# Shaping a minibinder against an Ltp-like domain

A methionine on one of the target's helices lies against the starting binder's sheet, where a valine and an isoleucine meet it. The target is the Ltp-like helix-turn-helix region protein, a putative host cell surface-exposed lipoprotein from Pseudomonadota, and the minibinder has 89 residues.

Target: MKIERTIRGSLIVATLLVASCGVESSASSGPREPAVSSEQVAAVDEEPRLTGPQRNAVRSARQYLSMTGFSRDGLIQQLSSSAGDGYEIADATAAVDSLDVDWNENAAKSAEQYLSISGFSCNGLVEQLSSSAGDNYTESQARYGAQKAGACS

Starting design: MEPKEFVEELVRELREEGYDVELVELFGNKYILKAKSSEELEAISRAVREKIESLLERMESDKGLSVYFGANIEEGQIFIFLRSEPEDE

Backbone model:
């Protein structure tokens, strides 16, 4: 039996556990965000490979990625949808691929966001993340994200 | 009611009450409401909760529409996710 429900929102608070290996943990200097290890996104060989429209699509892609996690194909769809930003698919694809994004970590961000607003079973969250009607991650990325966020372990 | 229509009505009602929000539509029935300042976000979040509950009651959206939302105060955003469930067999 399926049950529909309205689930109230809640504040998202991230807490970091700091390892004691000689690095001073200082909560008094303000909040620390977990830094996803930034993959070296060296666009050294990308100049002048991007056109003007493609560079605009990079700016749009970065703005979306700052708001929530995206899969590769989901971000391309977001940029190229006629109801969205309307970039040509080829331009959106080139822009997204130039960013060298860690899609597994994006899946984890998406999973954490879903869990902050609703309960999900492991299978339910993997399905939400990997569905083409949902977030369109690959199944392996969705499983990575759901496991990293704690729904599966 | 379609998820987009629900969210558009939600935003319309928020703006009628004087809340200044920007709506960002994401694929997959996801939306972000951006507040002009993080200081207003708590008040907007309460209004969003009240309006979602009221809209679901008035529109009988319980018949297959589930609405999930949460606020990120530090970024001044409210994430909204909607699911339309098929009729139970």
């Amino acid at each position: 039996m399926k049950i529909e429900r309205t689930i109230r929102g809640s504040l998202i608070v991230a807490t970091l556990l700091v390892a004691s290996c000689g690095v001073e943990s200082s909560a008094s200097s303000g909040p620390r965000e977990p830094a996803v290890s930034s993959e070296q996104v060296a666009a050294v060989d990308e100049e002048p490979r991007l056109t003007g429209p493609q560079r605009n699509a990079v700016r749009s892609a970065r703005q979306y990625l700052s708001m929530t996690g995206f899969s590769r194909d989901g971000l391309i769809q977001q940029l190229s949808s006629s109801a969205g930003d309307g970039y040509e698919i080829a331009d959106a694809t080139a822009a997204v691929d130039s960013l060298d994004v860690d899609w597994n970590e994006n899946a984890a961000k998406s999973a954490e966001q879903y869990l902050s607003i609703s309960g999900f079973s492991c299978n339910g969250l993997v399905e939400q993340l990997s569905s083409s009607a949902g977030d369109n991650y690959t199944e392996s990325q969705a499983r990575y994200g759901a496991q990293k966020a704690g729904a599966c372990s | 009611m379609e998820p987009k229509e629900f969210v558009e009505e939600l935003v319309r009602e928020l703006r009628e009450e004087g809340y200044d929000v920007e709506l960002v539509e994401l694929f997959g029935n996801k939306y972000i409401l951006k507040a002009k300042s993080s200081e207003e976000l708590e008040a907007i979040s309460r209004a969003v909760r009240e309006k979602i509950e009221s809209l679901l009651e008035r529109m009988e959206s319980d018949k297959g529409l589930s609405v999930y939302f949460g606020a990120n105060i530090e970024e001044g955003q409210i994430f909204i996710f909607l699911r339309s469930e098929p009729e139970d067999e």

All structures and outcomes here are computed predictions of the interface, not measurements. Mutated residues always belong to the binder, and the residues they touch to the target. Each trial modifies the current lead, initially the starting design.

## Trial 1

Phenylalanine 27 to threonine is paired with glycine 70 to glutamine. Phe27, on strand 1, packs against target Gln77 and makes a backbone hydrogen bond to Gln78. Gly70, on strand 3, grazes Gly9, Ser10 and Ile117.

The pair is a predicted loser for binding. Thr27 keeps the backbone bond and Gln70 hydrogen-bonds to target Ser116, but the pose shifts. Lost nonpolar surface or crowding at position 70 could be responsible.

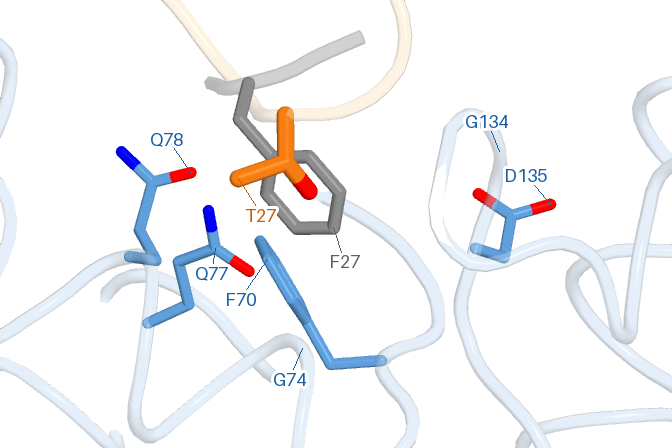
Phenylalanine 27 to threonine near Gln77 and Gln78, with the old side chain gray, the new one orange and target residues blue. Each close-up shows one of several predicted models, with close polar atoms joined by dashes; the description keeps to bonds found in a majority of the models.

## Trial 2

Tyrosine 68 to phenylalanine accompanies phenylalanine 81 to asparagine. Tyr68, on strand 3, rests on target Ile7, Ile117 and Ser118; Phe81, on strand 4, covers Tyr114 and Ile117.

The prediction, in short, is far worse. No reliable pose emerges. Asparagine may be too small to cover Tyr114, though the lost hydroxyl at position 68 could also matter.

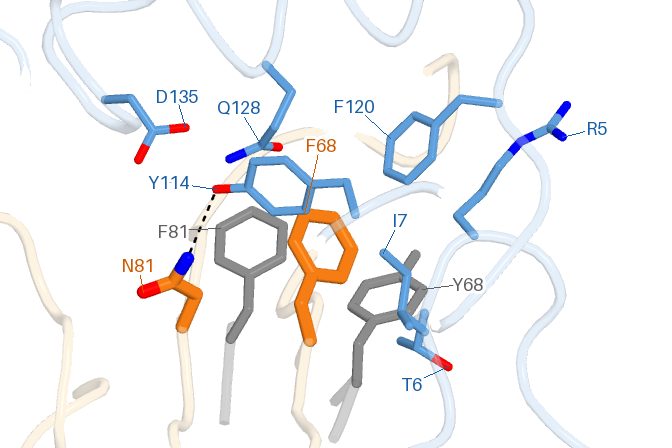
Tyrosine 68 to phenylalanine and phenylalanine 81 to asparagine, with target Ile7 and Tyr114.

## Trial 3

Arginine 83 to isoleucine, on strand 4, comes with glutamate 85 to asparagine in the following loop. The original residues only brush target Phe120 and Glu4, respectively.

Predicted binding is far inferior to the current lead's. The binder cannot be placed confidently, which such faint contacts do not explain.

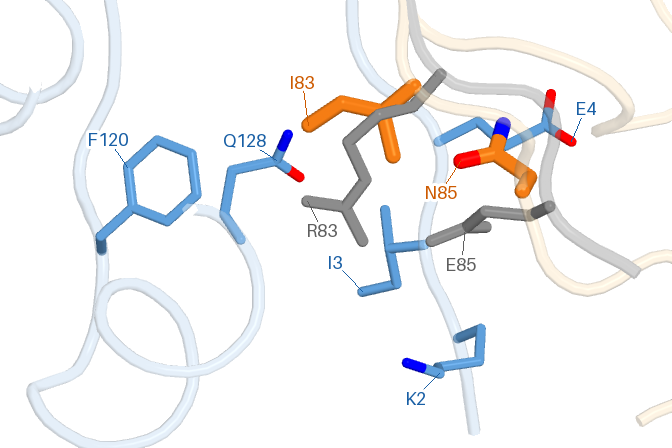
Arginine 83 to isoleucine and glutamate 85 to asparagine, laid onto the earlier pose near target Glu4 and Phe120.

## Trial 4

The mutations are glycine 64 to tyrosine and alanine 71 to tyrosine. Gly64, in a loop, skims target Glu4, while Ala71 on strand 3 forms backbone hydrogen bonds with Ser10 and Ile12.

This variant loses in the prediction. The pose shifts: Tyr64 finds no steady partner, and Tyr71 merely grazes target Ala14 and Leu16. The added bulk may disrupt the backbone pairing.

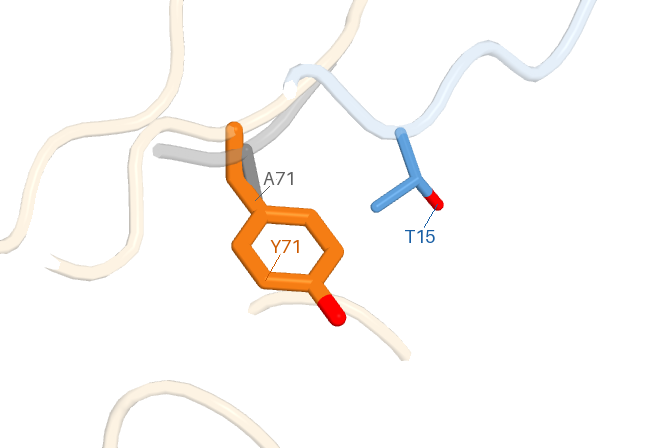
Alanine 71 to tyrosine near target Thr15, with the old binder laid onto the new pose.

## Trial 5

Leucine 26 to tryptophan joins leucine 65 to valine. Leu26, on strand 1, packs against target Tyr64; Leu65, on strand 3, hardly reaches Glu4.

The computed verdict is much worse, with no dependable pose. Tryptophan may be too large for the space beside Tyr64, although its effect is not isolated.

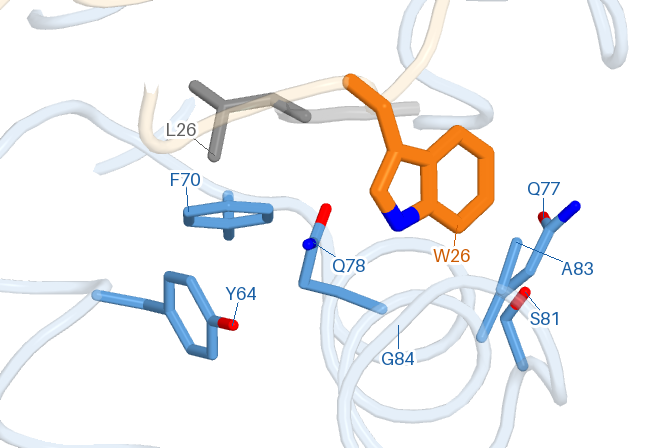
Leucine 26 to tryptophan, laid onto the earlier pose near target Tyr64, Phe70 and Gln78.

## Trial 6

Valine 67 to tryptophan is combined with phenylalanine 81 to glutamine. Val67, on strand 3, pairs its backbone with target Ile7, and Phe81 lies on Tyr114 and Ile117.

Modelled binding falls below the current lead's. Gln81 packs against and hydrogen-bonds to Tyr114, but Trp67 only brushes Lys2. As the pose shifts, binder Tyr68 leaves Ile117 and Ser118, and these losses probably outweigh the new polar contacts.

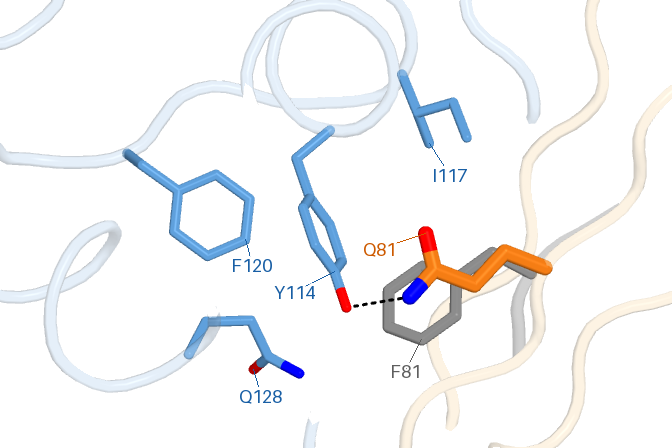
Phenylalanine 81 to glutamine, with target Tyr114 and Ile117.

## Trial 7

Leucine 26 to alanine comes with glutamate 53 to leucine. Leu26 contacts target Tyr64, whereas Glu53, on helix 2, has no steady partner.

The pair is a heavy predicted loser and yields no trustworthy pose. Alanine may leave a gap beside Tyr64. Together with trial 5, this suggests a position sensitive to side-chain size.

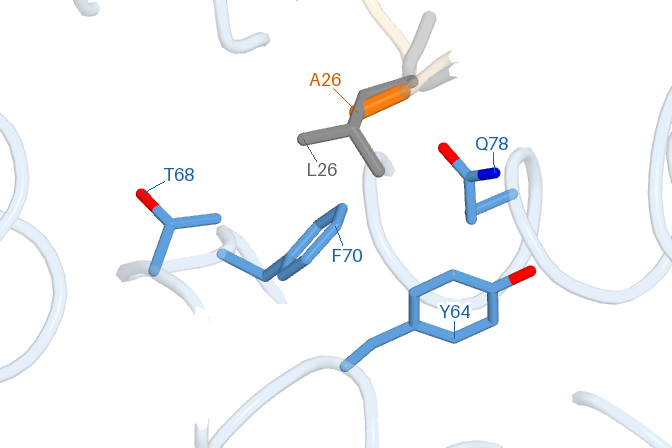
Leucine 26 to alanine, laid onto the earlier pose near target Tyr64 and Gln78.

## Trial 8

Phenylalanine 27 to isoleucine accompanies glycine 28 to alanine. Phe27 meets target Gln77 and Gln78, and Gly28, in the adjoining loop, grazes Ala133.

In a word, the prediction is better, and this becomes the current lead. Ile27 keeps the backbone bond while packing against target Phe70, Gly74, Gln77 and Gln78. Ala28 settles on Gly134, and binder Lys30 gains packing on Tyr114. Compact nonpolar groups seem to suit a surface where glycines allow close approach, though the credit cannot be divided.

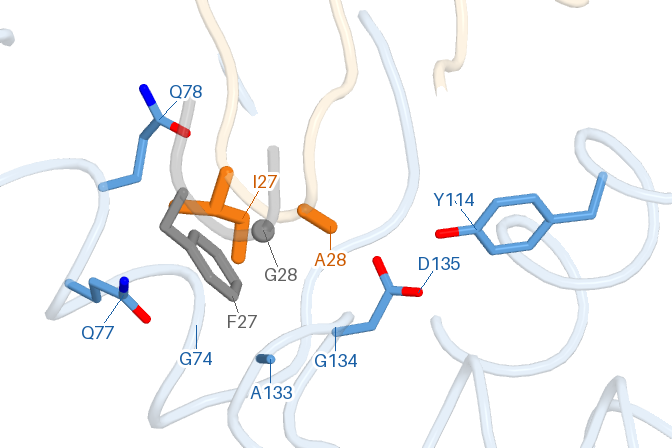
Phenylalanine 27 to isoleucine and glycine 28 to alanine, with target Gly74, Gln77, Gln78 and Gly134.

## Trial 9

This trial combines leucine 26 to histidine, aspartate 62 to tryptophan and isoleucine 73 to glycine. Leu26 packs against target Tyr64 and Gln78. Of the two loop residues, Asp62 has no steady contact and Ile73 skims Ile12.

Binding is expected to be far inferior to the current lead's, and no pose is convincing. Tryptophan, alanine and histidine at position 26 all give this result, always alongside other mutations, suggesting that leucine's size and nonpolar shape matter.

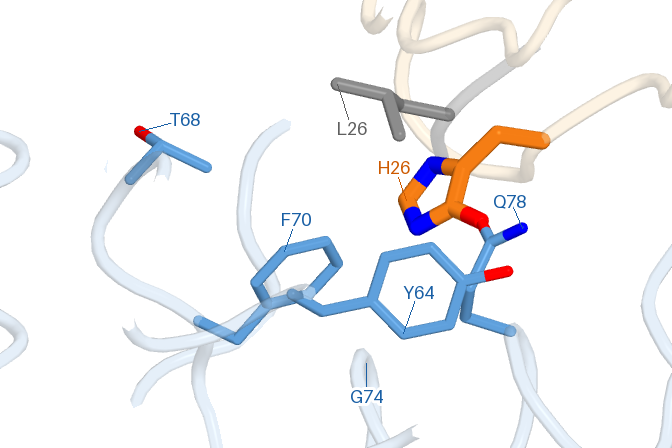
Leucine 26 to histidine, with target Tyr64 and Gln78.

## Trial 10

The mutations are leucine 65 to phenylalanine, isoleucine 73 to glutamate and glutamine 77 to methionine, the last on strand 4. Only Ile73 touches the target, faintly, at Ile12.

The trio is a predicted winner and is carried forward. Met77 packs against target Met67, while Phe65 and Glu73 make no steady contact. Binder Arg83 now lies on Phe120 and hydrogen-bonds to the Gly119 backbone. Extra nonpolar cover for Met67 plausibly helps, but no mutation is tested alone.

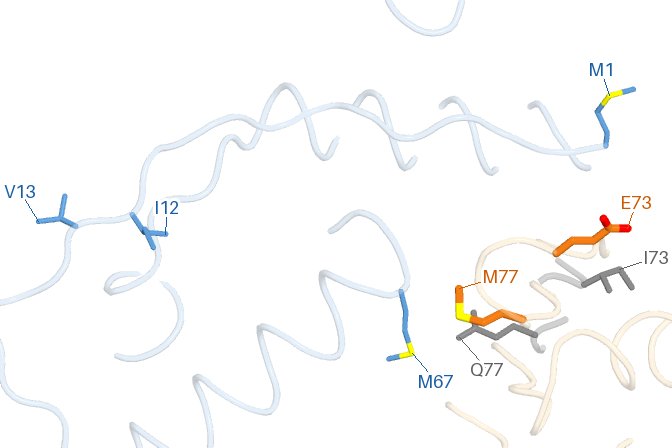
Isoleucine 73 to glutamate and glutamine 77 to methionine, with target Ile12 and Met67.

## Trial 11

Tyrosine 68 to histidine is paired with phenylalanine 81 to histidine. Tyr68 rests on target Ile117 and Ser118, and Phe81 on Tyr114 and Gln128.

The computed result is better, making this the current lead. In a shifted pose, His68 keeps both partners and adds target Lys2, while His81 retains Tyr114. Histidine offers a flat ring, which asparagine and glutamine at position 81 lack, and its polarity may suit these partly polar surroundings.

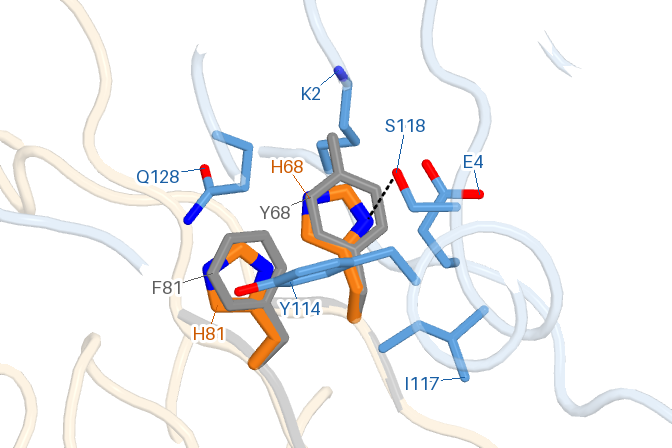
Tyrosine 68 to histidine and phenylalanine 81 to histidine near target Lys2, Tyr114 and Ile117, with the old binder laid onto the new pose.

## Trial 12

Valine 24 to proline joins glycine 70 to alanine and phenylalanine 79 to leucine. Val24, on strand 1, contacts target Met67. Gly70 grazes Ile117, and Phe79, on strand 4, covers Gln113 and Ile117.

Predicted binding drops far below the current lead's. Pro24 loses Met67, Leu79 moves to Thr68, and Ala70 only brushes Thr6 and Met67. Despite new contacts elsewhere, the shifted strand 1 loses packing on target Tyr64 and Phe70 and a backbone bond to Gln78. Proline, lacking an amide hydrogen, may distort that strand.

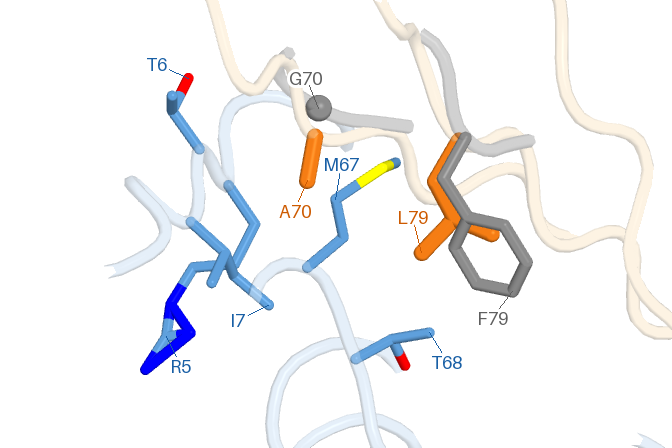
Phenylalanine 79 to leucine and glycine 70 to alanine near target Thr6, Met67 and Thr68, with the old binder laid onto the new pose.

## Trial 13

Arginine 49 to histidine and isoleucine 52 to methionine, both on helix 2, accompany histidine 68 to tryptophan. Arg49 has no steady partner, Ile52 packs against target Ile3, and His68 meets Lys2, Ile117 and Ser118.

The set comes out a predicted loser. His49 barely reaches Thr6, Met52 loses Ile3, and Trp68 exchanges Lys2 for Glu4. The larger ring may drive the accompanying shift, which costs binder Arg83 its bond to Gly119.

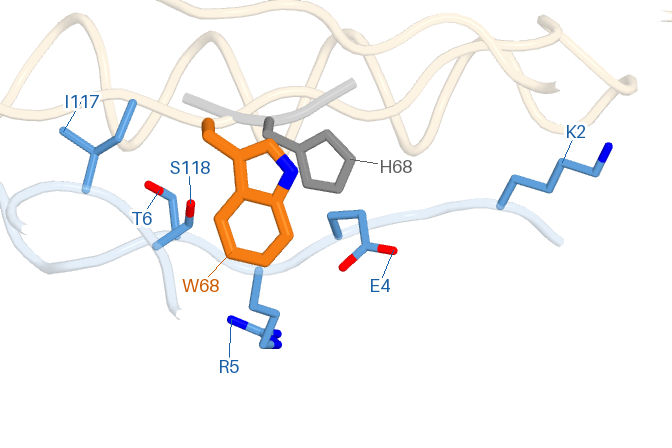
Histidine 68 to tryptophan, with target Lys2, Glu4, Ile117 and Ser118.

## Trial 14

Alanine 28 to phenylalanine comes with arginine 83 to tyrosine. Ala28 sits on target Gly134. Arg83 packs against Phe120 and hydrogen-bonds to Ser118 and the Gly119 backbone.

The prediction is, simply, far worse. Phe28 adds contact with target Gln77, but Tyr83 only grazes Gln128. The pose shifts, and binder Ile27, Lys30 and Phe79 each lose packing. Both crowding at position 28 and the loss of arginine's hydrogen bonds may contribute.

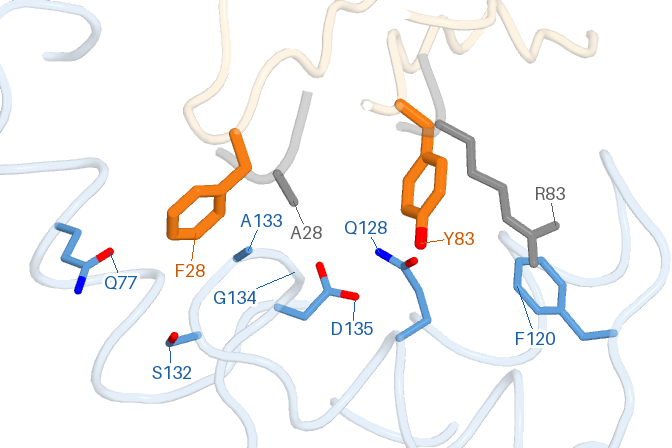
Alanine 28 to phenylalanine and arginine 83 to tyrosine, with target Gln77, Phe120, Gln128 and Gly134.

## Trial 15

Glutamate 57 to methionine, on helix 2, is paired with asparagine 72 to phenylalanine, on strand 3. Neither original residue contacts the target steadily.

Modelled binding is about on par with the current lead, which stays. The pose shifts and Phe72 packs against target Gln113, while Met57 finds no partner. This added contact apparently contributes little.

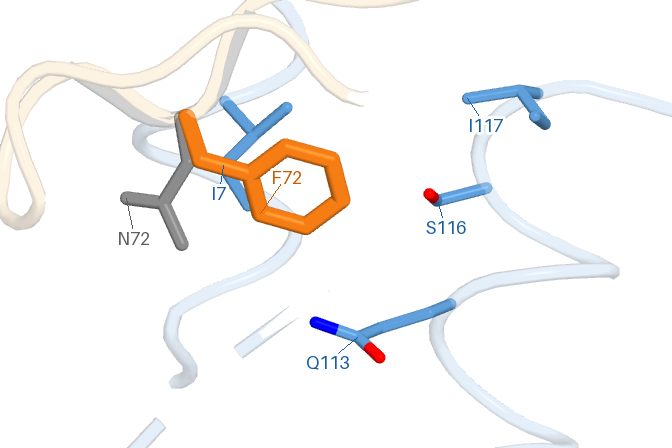
Asparagine 72 to phenylalanine near target Gln113, with the old binder laid onto the new pose.

## Trial 16

Glutamate 75 to aspartate accompanies methionine 77 to glutamate. Glu75, in a loop, skims target Ser66 and Met67, and Met77 packs against Met67.

The pair loses heavily in the prediction. Asp75 still grazes Ser66 and Glu77 still meets Met67, but the binder adopts a different pose. A charged carboxylate is probably a poor neighbor for that nonpolar side chain.

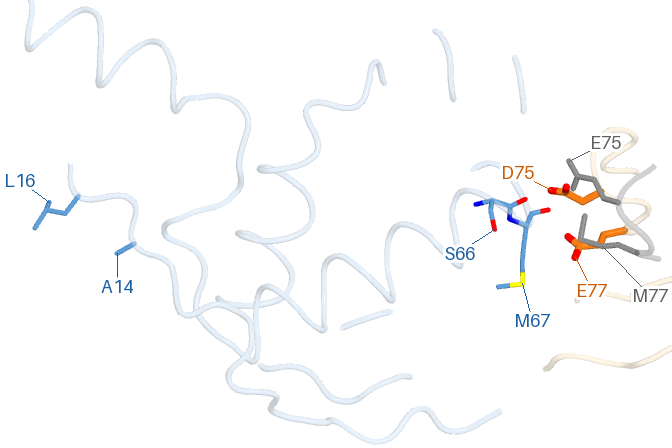
Methionine 77 to glutamate and glutamate 75 to aspartate, with target Ser66 and Met67.

## Trial 17

Serine 66 to tyrosine, on strand 3, joins arginine 83 to histidine. Ser66 has no steady contact, while Arg83 engages target Ser118, Gly119 and Phe120.

The computed verdict is worse. The pose shifts, Tyr66 finds no partner, and His83 only brushes Gln128. Like isoleucine and tyrosine before it, histidine probably cannot match arginine's reach and hydrogen bonding.

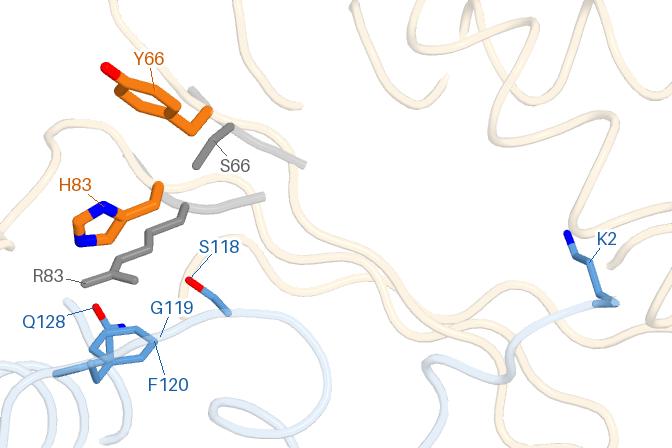
Arginine 83 to histidine and serine 66 to tyrosine, with target Ser118, Gly119, Phe120 and Gln128.

## What the target wants

The best design comes from trial 11 and retains the mutations of trials 8 and 10. Its interface is confidently modelled, and its predicted binding is far better than the starting design's.

Final design: MEPKEFVEELVRELREEGYDVELVELIANKYILKAKSSEELEAISRAVREKIESLLERMESDKGFSVHFGANEEEGMIFIHLRSEPEDE

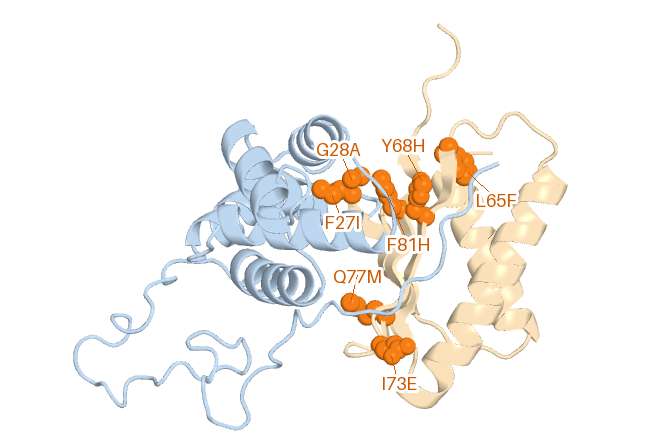
The final complex, with the target pale blue, the binder pale orange and side chains that differ from the start as orange spheres.

The predictions favor nonpolar cover for target Met67, supplied by binder Val24, Ile32 and Met77. Along strand 1 and its loop, they favor leucine at 26 against target Tyr64, isoleucine at 27 against Phe70 and Gly74, and a small alanine at 28 against Gly134. The backbones of binder residues 25 and 27 hydrogen-bond to target Gln78.

Around target Tyr114 and Ile117, the predictions favor rings: histidines at binder positions 68 and 81 and phenylalanine at 79. Long basic side chains flank them, with binder Lys30 forming a salt bridge to Asp135 and Arg83 engaging Ser118, Gly119 and Phe120. Binder Ile52, Glu53, Leu56 and Phe69 pack around target Ile3.

Every trial combines mutations, so individual preferences remain inferences. With that caution, the predictions argue against replacing Leu26 or Arg83, and against proline at 24, bulky rings at 28 or 71, tryptophan at 67 or 68, amide side chains at 81 and negative charge at 77.